The target was peptide deformylase from Paenibacillus, with the sequence: MSIIKPLAPPLLLMKDIIREGAPALHRRAVAVSSPPGEEDRHYMQLMMEYLKNSQDPNVASRYELRAGVGMSANQIGLDKRMCVICIQKPELQVEYELYNPVLISHSDTMIFLAAGEGCLSVDRYVPGFVPRYEWVKVQAADAWGTVNEYTFHDYTSIVVQHELDHLDGVLFYDHISLPNPFQLPDHVSVRPIIM

The starting binder was a nanobody, numbered sequentially along its chain: QVQLQESGGGLVQPGGSLRLSCAASGFILSLFSSRWYRQAPGEEREFVAFISGGDGSTNYADSVKGRFTISRDNGKNTLYLQMNSLKPEDTAVYFCVADGQLSSRSWGQGTQVTVSS

This is the structural model for those sequences.
Amino acid sequence: MSIIKPLAPPLLLMKDIIREGAPALHRRAVAVSSPPGEEDRHYMQLMMEYLKNSQDPNVASRYELRAGVGMSANQIGLDKRMCVICIQKPELQVEYELYNPVLISHSDTMIFLAAGEGCLSVDRYVPGFVPRYEWVKVQAADAWGTVNEYTFHDYTSIVVQHELDHLDGVLFYDHISLPNPFQLPDHVSVRPIIM
Amino acid sequence: QVQLQESGGGLVQPGGSLRLSCAASGFILSLFSSRWYRQAPGEEREFVAFISGGDGSTNYADSVKGRFTISRDNGKNTLYLQMNSLKPEDTAVYFCVADGQLSSRSWGQGTQVTVSS
């Protein structure tokens, strides 16, 4: 009889991502303990690892991963208020693990991605502009329970707001105007971001 | 609005070649990863080829390695699939698929490739 050491935790794959239509995506997530428990920190590590793998050409092609820059825990079936952000562009490389994030303040001005938004949980293209605050100030705990204040701008602000919405059961297309999905609010300063 | 339009399909004899094109509009194709998929009648969609955004790293299904080449022309915002040494089992509808901002994904409507003597 041989003794086998514990294997590394499983990777999150596309099959682990909950898709639109599932009730979990419409529920308000509950607060995580402070400091976060070991199980919650483990899932945060798995979520961050998914984002990194999805942006690595070799890993993403091997496992057929969709590229993602943000993920909220409810997208993998955990009704917990925690999310990860990982952006690996030449001009912007950031990682955040946010526990119990709270929007404190925001800009008066708005921005939107000119090509629209998508989501790991939505398997179809949904046309339309999603206006977001140009900057947001967010308070959140880290993995040790230390509460920090962050100010996010531009593309990172869009990603963070997208993930905060998930924690409240809101999908990106809930913000798209009808019947004209490209209509912008006319009472605020709003500009496109081309990435 | 994001759109993908495939072209270049048709009827070809075994051993022949075709080049498929996928013209993208509404976003910059080369900033994101793109793929070709195919679907034969009565079968599930099958991965064919991948090209990464930025550095252009490629990957292929084992069934097409050495015969198919994925590429793109950034000036024309167009994705290509060069298919050589075609076999009857390559007969399928071919779809281009492009990733976009915030995990968006768009699919073309498909182009038919038929390999028949």

All structures and effects on binding were computed rather than measured.

The first mutant was F50K/S57T/L102I. In the binder's CDR2, Phe50 had rested against target Ser61 and Ser57 had grazed Pro57. In CDR3, Leu102 had packed against target Leu113, Glu117, Val159 and His162, with backbone hydrogen bonds to Gly118 and Cys119. According to the prediction, these replacements made the binder far worse at holding the target. No reliable pose emerged, and the loss could not be assigned to any one change. The starting design remained the template, the best design so far on which each mutant was built.

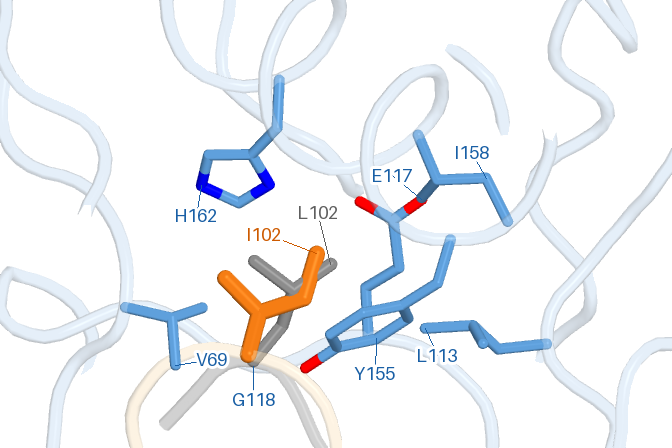
The L102I replacement, with the old side chain in gray, the new one in orange and target residues, including Leu113, Glu117 and His162, in blue. Dashes in these pictures mark polar contacts in a single prediction; only those that persist from model to model count as bonds in the text.

S103E altered a CDR3 serine that had hydrogen-bonded to target Arg66 and the backbone of Ala67 while lying against Cys119 and Leu120. The substitution was predicted to reduce affinity for the target and was dropped. The binder could not be placed with confidence, but glutamate may have been too long for the site, whatever attraction Arg66 offered its charge.

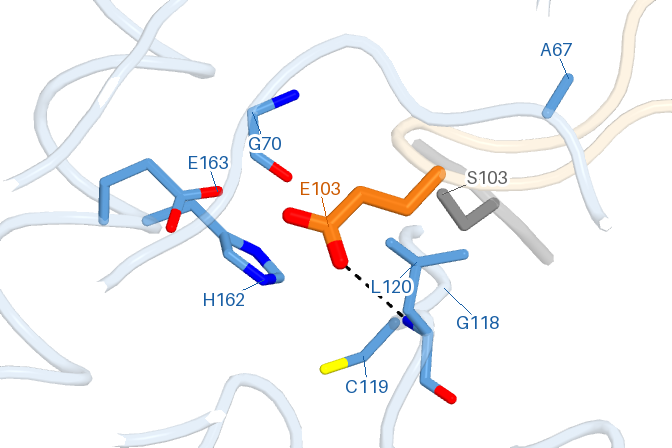
S103E beside target Ala67, Cys119 and Leu120.

S103Y put an aromatic ring in place of the same serine, next to target Arg66, Ala67, Cys119 and Leu120. When introduced into the template, it severely impaired modelled binding. The mutant had no dependable pose and was set aside. A rigid, bulky ring plausibly kept the loop from approaching the target backbone.

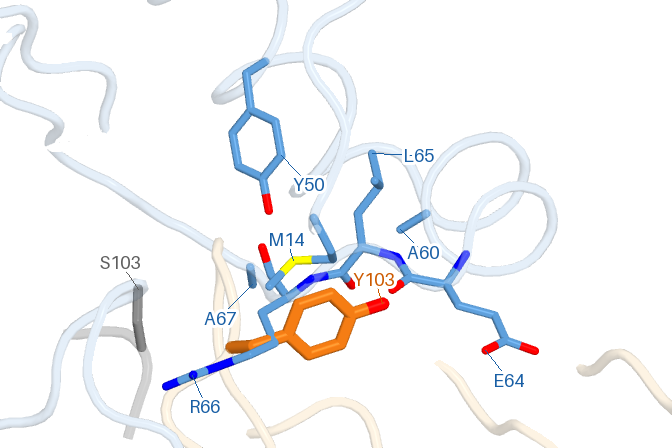
S103Y laid onto the template's pose, with target Leu65, Arg66 and Ala67.

L102I/S103R/S106G changed three CDR3 residues: the leucine lying against target Val159 and His162, the serine bonded to Arg66 and Ala67, and Ser106, which had only brushed target Tyr125. Modelling suggested that the binder lost much of its affinity, so the template was kept. The new contacts were unresolved. The branching of isoleucine near the backbone, the bulk of arginine and the flexibility of glycine could each have contributed.

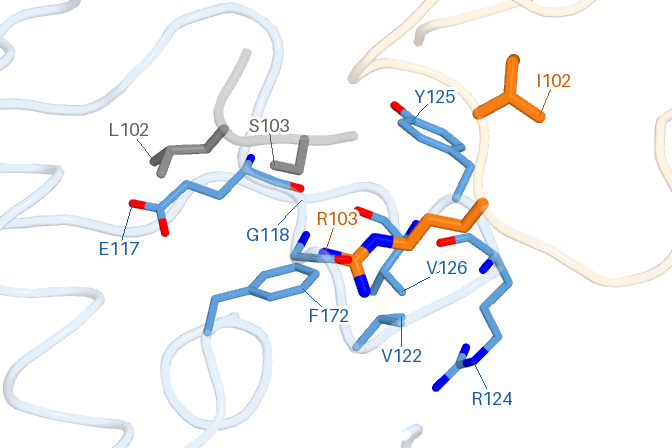
L102I and S103R superimposed on the template's pose, near target Glu117, Cys119 and Tyr125.

S57T, on its own, added a methyl group to the CDR2 serine that had lightly touched target Pro57. Applied to the template, it yielded a binder predicted to be tighter. Thr57 now packed against Pro57, and the binder's framework residue Tyr37 gained a hydrogen bond to target Glu64. The methyl group probably offered the proline ring more nonpolar surface while preserving the hydroxyl. This mutant became the template, and its result pointed to F50K, L102I or both as the source of the first mutant's loss.

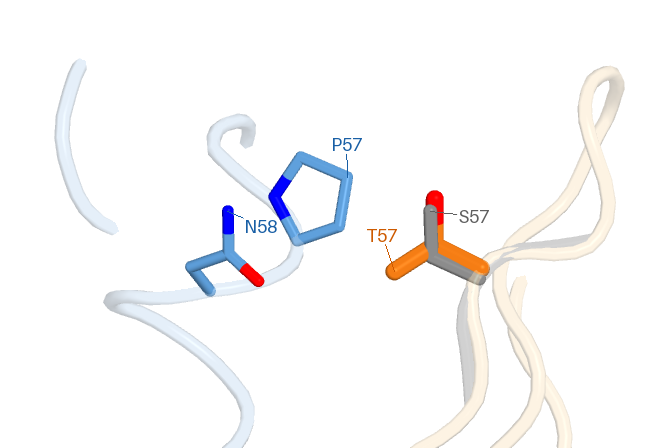
S57T next to target Pro57 and Asn58.

L31I exchanged a CDR1 leucine, in marginal contact with target Met195, for its isomer. The mutant's computed grip on the target was looser than before, and it was not retained. Ile31 made the same marginal contact, so the contacts did not explain the loss.

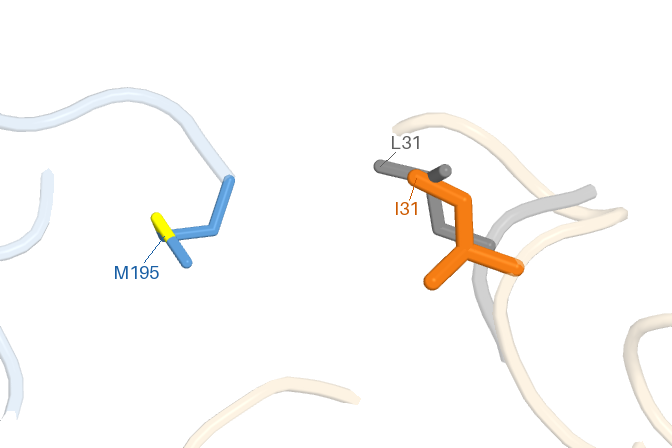
L31I with target Met195.

S103I placed a branched, hydrophobic side chain at the serine that had bonded to target Arg66 and Ala67 and adjoined Cys119 and Leu120. According to the prediction, it left the binder much less able to hold the target, and it was discarded. No convincing pose was found. Acidic, aromatic and aliphatic replacements had now each done worse here, which suggested that size mattered more than chemical class.

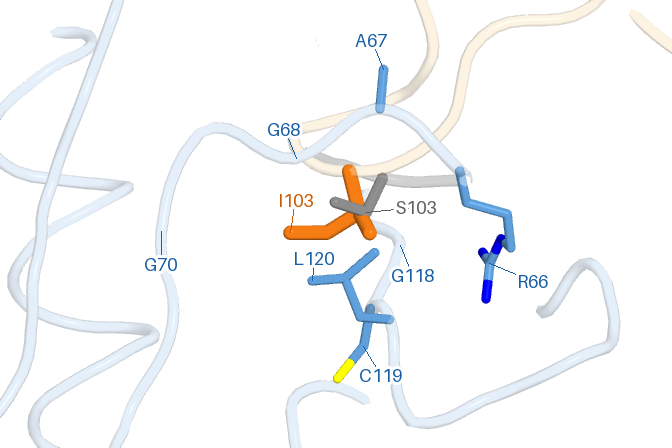
S103I among target Arg66, Ala67, Cys119 and Leu120.

Q101D/S103G/S104A changed CDR3 on both sides of Leu102. Gln101 had packed against target Leu113 and Met195 and hydrogen-bonded to the Met195 backbone. Ser103 had contacted target Arg66, Ala67, Cys119 and Leu120, whereas Ser104 had only skimmed Arg66 and the stretch from Glu117 to Cys119. The triple substitution enhanced predicted affinity for the target and became the template, with S57T retained.

Asp101 formed a salt bridge with target Lys89, packed against Leu113 and Tyr155, hydrogen-bonded to Tyr155 and paired its backbone with that of Gly118. Gly103 kept the bond to target Arg66 and bonded backbone to backbone with Ala67, while Ala104 stayed peripheral. Binder Leu102 gained contact with target Val69 but gave up Leu113 and its own bond to Gly118. The new charge pair and the room left by glycine may together have reseated the loop, although no replacement was tested alone.

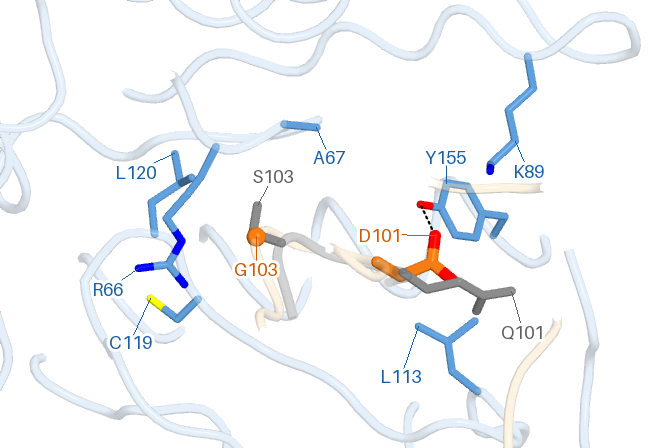
Q101D and S103G with target Arg66, Ala67, Lys89 and Tyr155.

L102E introduced a carboxylate at the leucine that now lay against target Val69, Glu117, Val159 and His162 and shared a backbone bond with Cys119. In this template, it greatly impaired predicted binding and was rejected. The complex could not be modelled confidently. A charge was probably costly to bury beside two valines, and target Glu117 may also have repelled it.

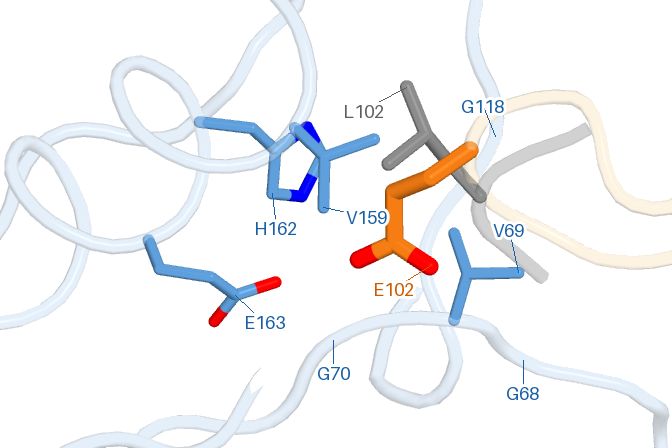
L102E near target Val69, Val159 and His162.

F50W enlarged the CDR2 ring that had rested on target Pro57 and Ser61. Modelling suggested that the binder lost a great deal of affinity, and Phe50 was kept. Trp50 touched the same residues, but binder Arg35 lost its hydrogen bond to the backbone of target Leu65, and binder Leu102 lost contact with Val69. The larger ring may have shifted the binder enough to disturb other parts of the interface.

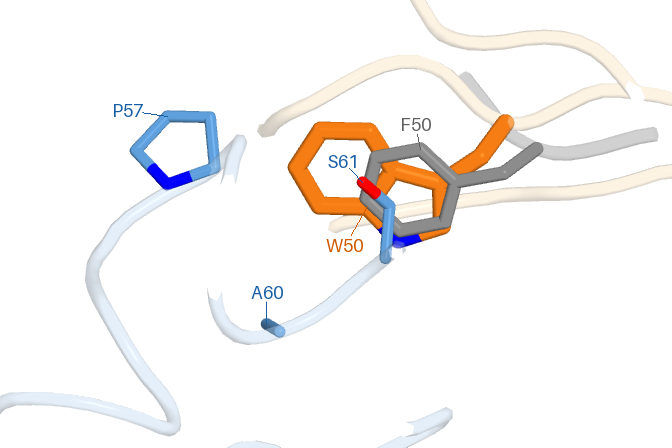
F50W beside target Pro57, Ala60 and Ser61.

G26F/S52F/L102T involved all three loops. Gly26 in CDR1 had scarcely reached target Ala115, Ser52 in CDR2 had packed against Pro57, and Leu102 had occupied the site lined by Val69 and Val159. Applied together, the replacements yielded a far looser binder in the calculations, with no trustworthy pose, and were not carried forward. Threonine probably filled the leucine's site poorly, though either new phenylalanine could also have clashed.

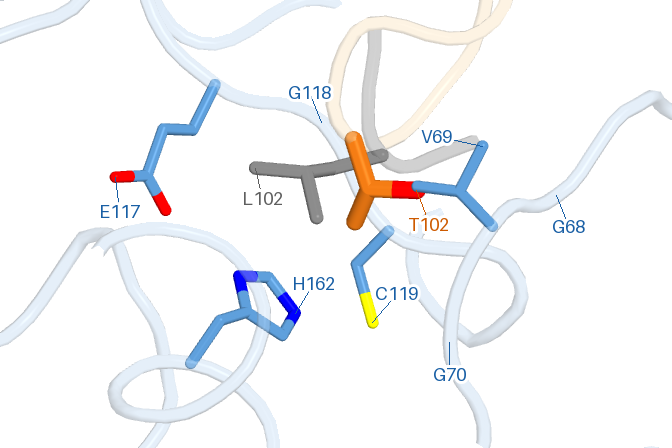
L102T with target Val69, Glu117, Cys119 and His162.

R35V/N59Q/D101Q changed three polar residues. Arg35 in CDR1 had bonded to the backbone of target Leu65, Asn59 in CDR2 to Ser61, and Asp101 to Lys89, Gly118 and Tyr155. The mutant's predicted grip was much looser than the template's, and it was set aside. Its pose was uncertain, but valine could not have supplied arginine's side-chain hydrogen bond, nor glutamine the salt bridge. Their separate costs remained unknown.

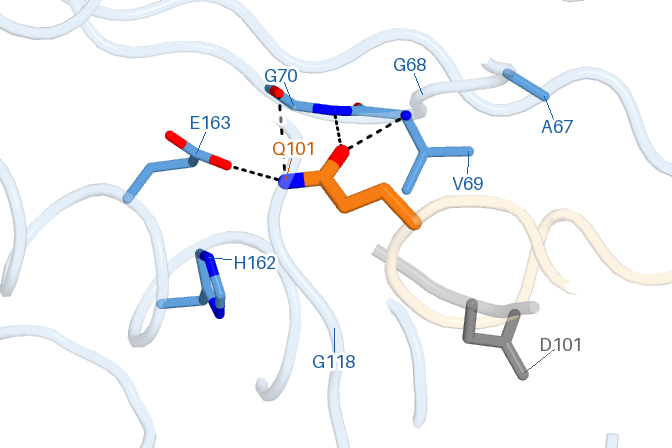
D101Q near target Ala67, Val69 and Gly118.

N59Y/D101W/G103W placed aromatic residues at the asparagine touching target Ser61, the aspartate paired with Lys89 and the glycine bonded to Arg66 and Ala67. According to the prediction, the combination made the binder far worse at holding the target, so the template stood. No bound arrangement was well supported. Crowding within CDR3 and removal of the charge pair were both plausible causes.

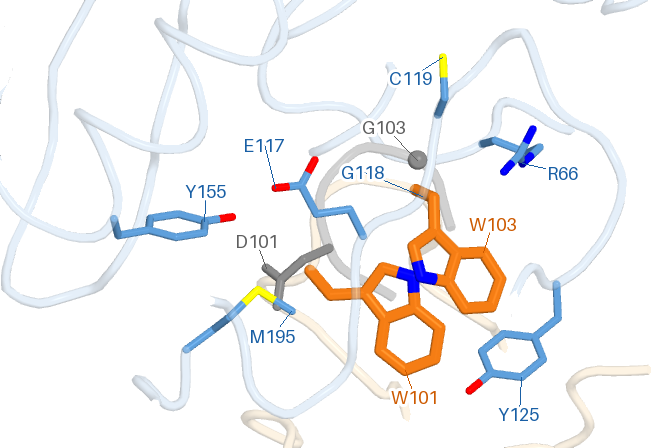
D101W and G103W with target Arg66, Gly118, Tyr125 and Tyr155.

D99P replaced a CDR3 aspartate that had made only glancing contact with target Ala67. The substitution sharply reduced computed affinity and was dropped. It gave no reliable pose, and so slight a contact hardly accounted for the loss. Proline restricts the backbone and lacks an amide hydrogen, so it may have distorted the loop that presented binder residues 101 to 103.

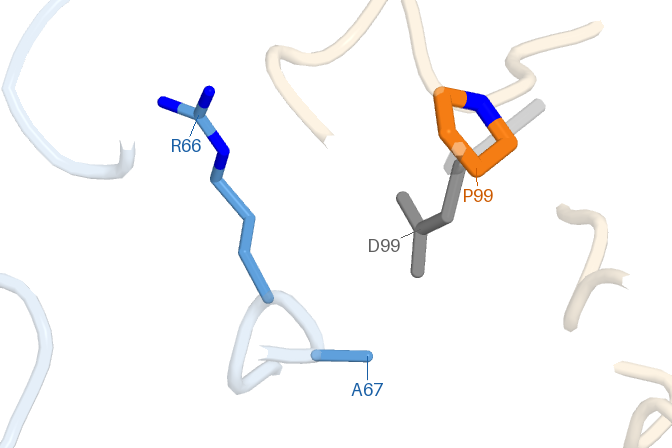
D99P overlaid on the template's pose, beside target Arg66 and Ala67.

F27V/D101M/R105E altered Phe27 in CDR1, which had grazed target Ala115, along with two CDR3 residues: Asp101, the partner of target Lys89, and Arg105, which had lain against target Arg66 despite their like charges. When introduced into the template, the replacements strongly impaired predicted binding and were not kept. Without a credible pose, it was unclear whether Glu105 could pair with Arg66. Any benefit may have been outweighed by losing the Lys89 salt bridge or the bulk of Phe27.

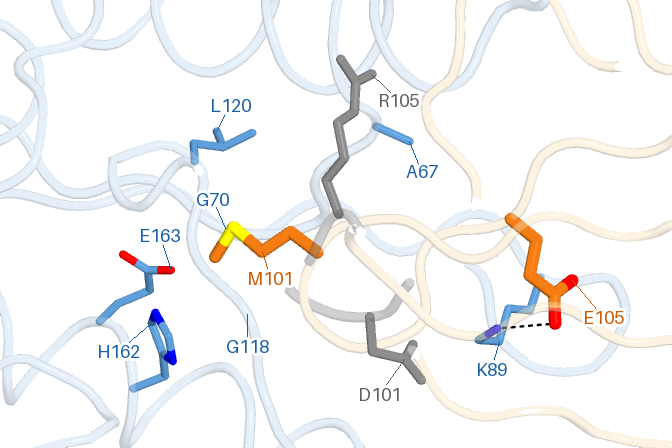
D101M and R105E with target Ala67, Lys89, Gly118 and Leu120.

G26F/N59Y/G103Y added rings at the CDR1 glycine bordering target Ala115, the CDR2 asparagine bonded to Ser61 and the CDR3 glycine bonded to Arg66 and Ala67. Modelling suggested that the binder lost considerable affinity, and the template was unchanged. Although the contacts could not be defined, the result agreed with the large loss for S103Y alone, making Tyr103 a likely contributor.

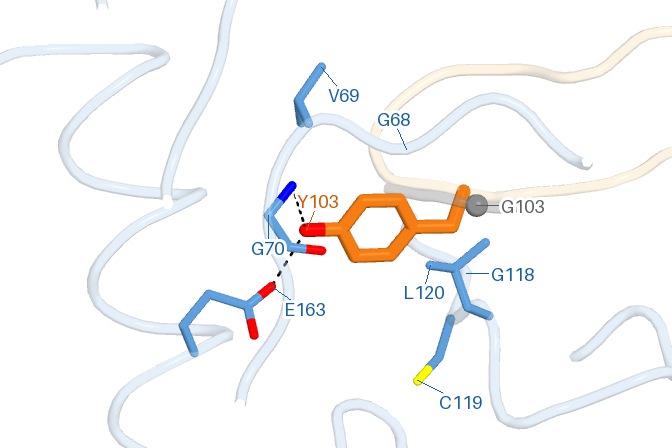
G103Y near target Gly118, Cys119 and Leu120.

D55V removed the charge of a CDR2 aspartate that had made no persistent contact with the target. It yielded a binder predicted to be roughly equivalent to the template and was not adopted. Val55 likewise found no steady partner, probably because the position lay outside the interface.

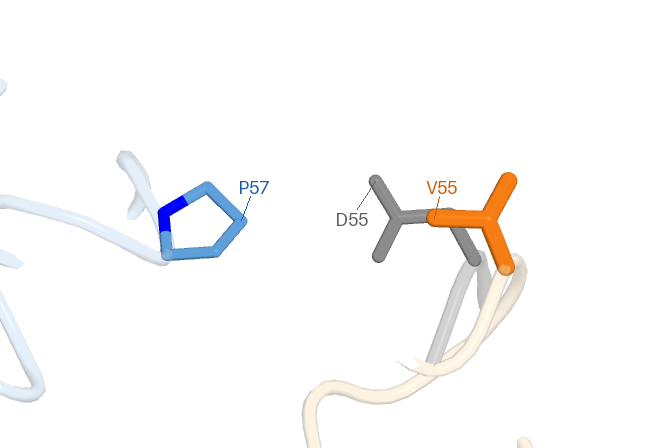
D55V with target Pro57.

The best design overall was therefore S57T/Q101D/S103G/S104A. It was predicted to bind far better than the starting nanobody, although its interface was modelled with only moderate confidence.

Its sequence was: QVQLQESGGGLVQPGGSLRLSCAASGFILSLFSSRWYRQAPGEEREFVAFISGGDGTTNYADSVKGRFTISRDNGKNTLYLQMNSLKPEDTAVYFCVADGDLGARSWGQGTQVTVSS

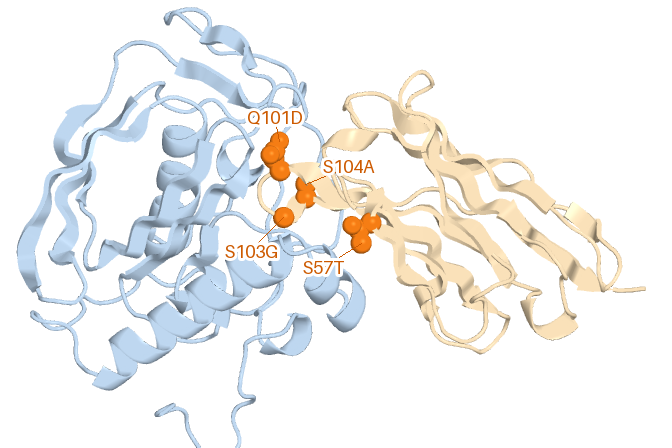
The final complex, with the target in pale blue, the binder in pale orange and the side chains that differ from the start as orange spheres.

Taken together, the predictions favored a binder whose CDR3 lay close enough to pair its backbone with target Ala67, Gly118 and Cys119. The preferred loop had a short acidic residue at position 101 facing target Lys89 and Tyr155, leucine at 102 against Val69, Val159 and His162, and a very small residue at 103. Aspartate and glycine were supported only as a set with Ala104. A second patch, on the target helix bearing Pro57 and Ser61, favored threonine over serine at binder position 57 and phenylalanine over tryptophan at 50, alongside Ser52 and Asn59. Binder Arg35 and Tyr37 added hydrogen bonds to target Leu65 and Glu64, while the unvaried Gln1 and Val2 rested on target Phe182 and Tyr125.

The predictions disfavored side chains larger than serine at binder position 103, a negative charge at 102, proline at 99 and isoleucine at 31, as well as every tested combination that removed Leu102 or Asp101. Position 55 tolerated valine but gained nothing from it.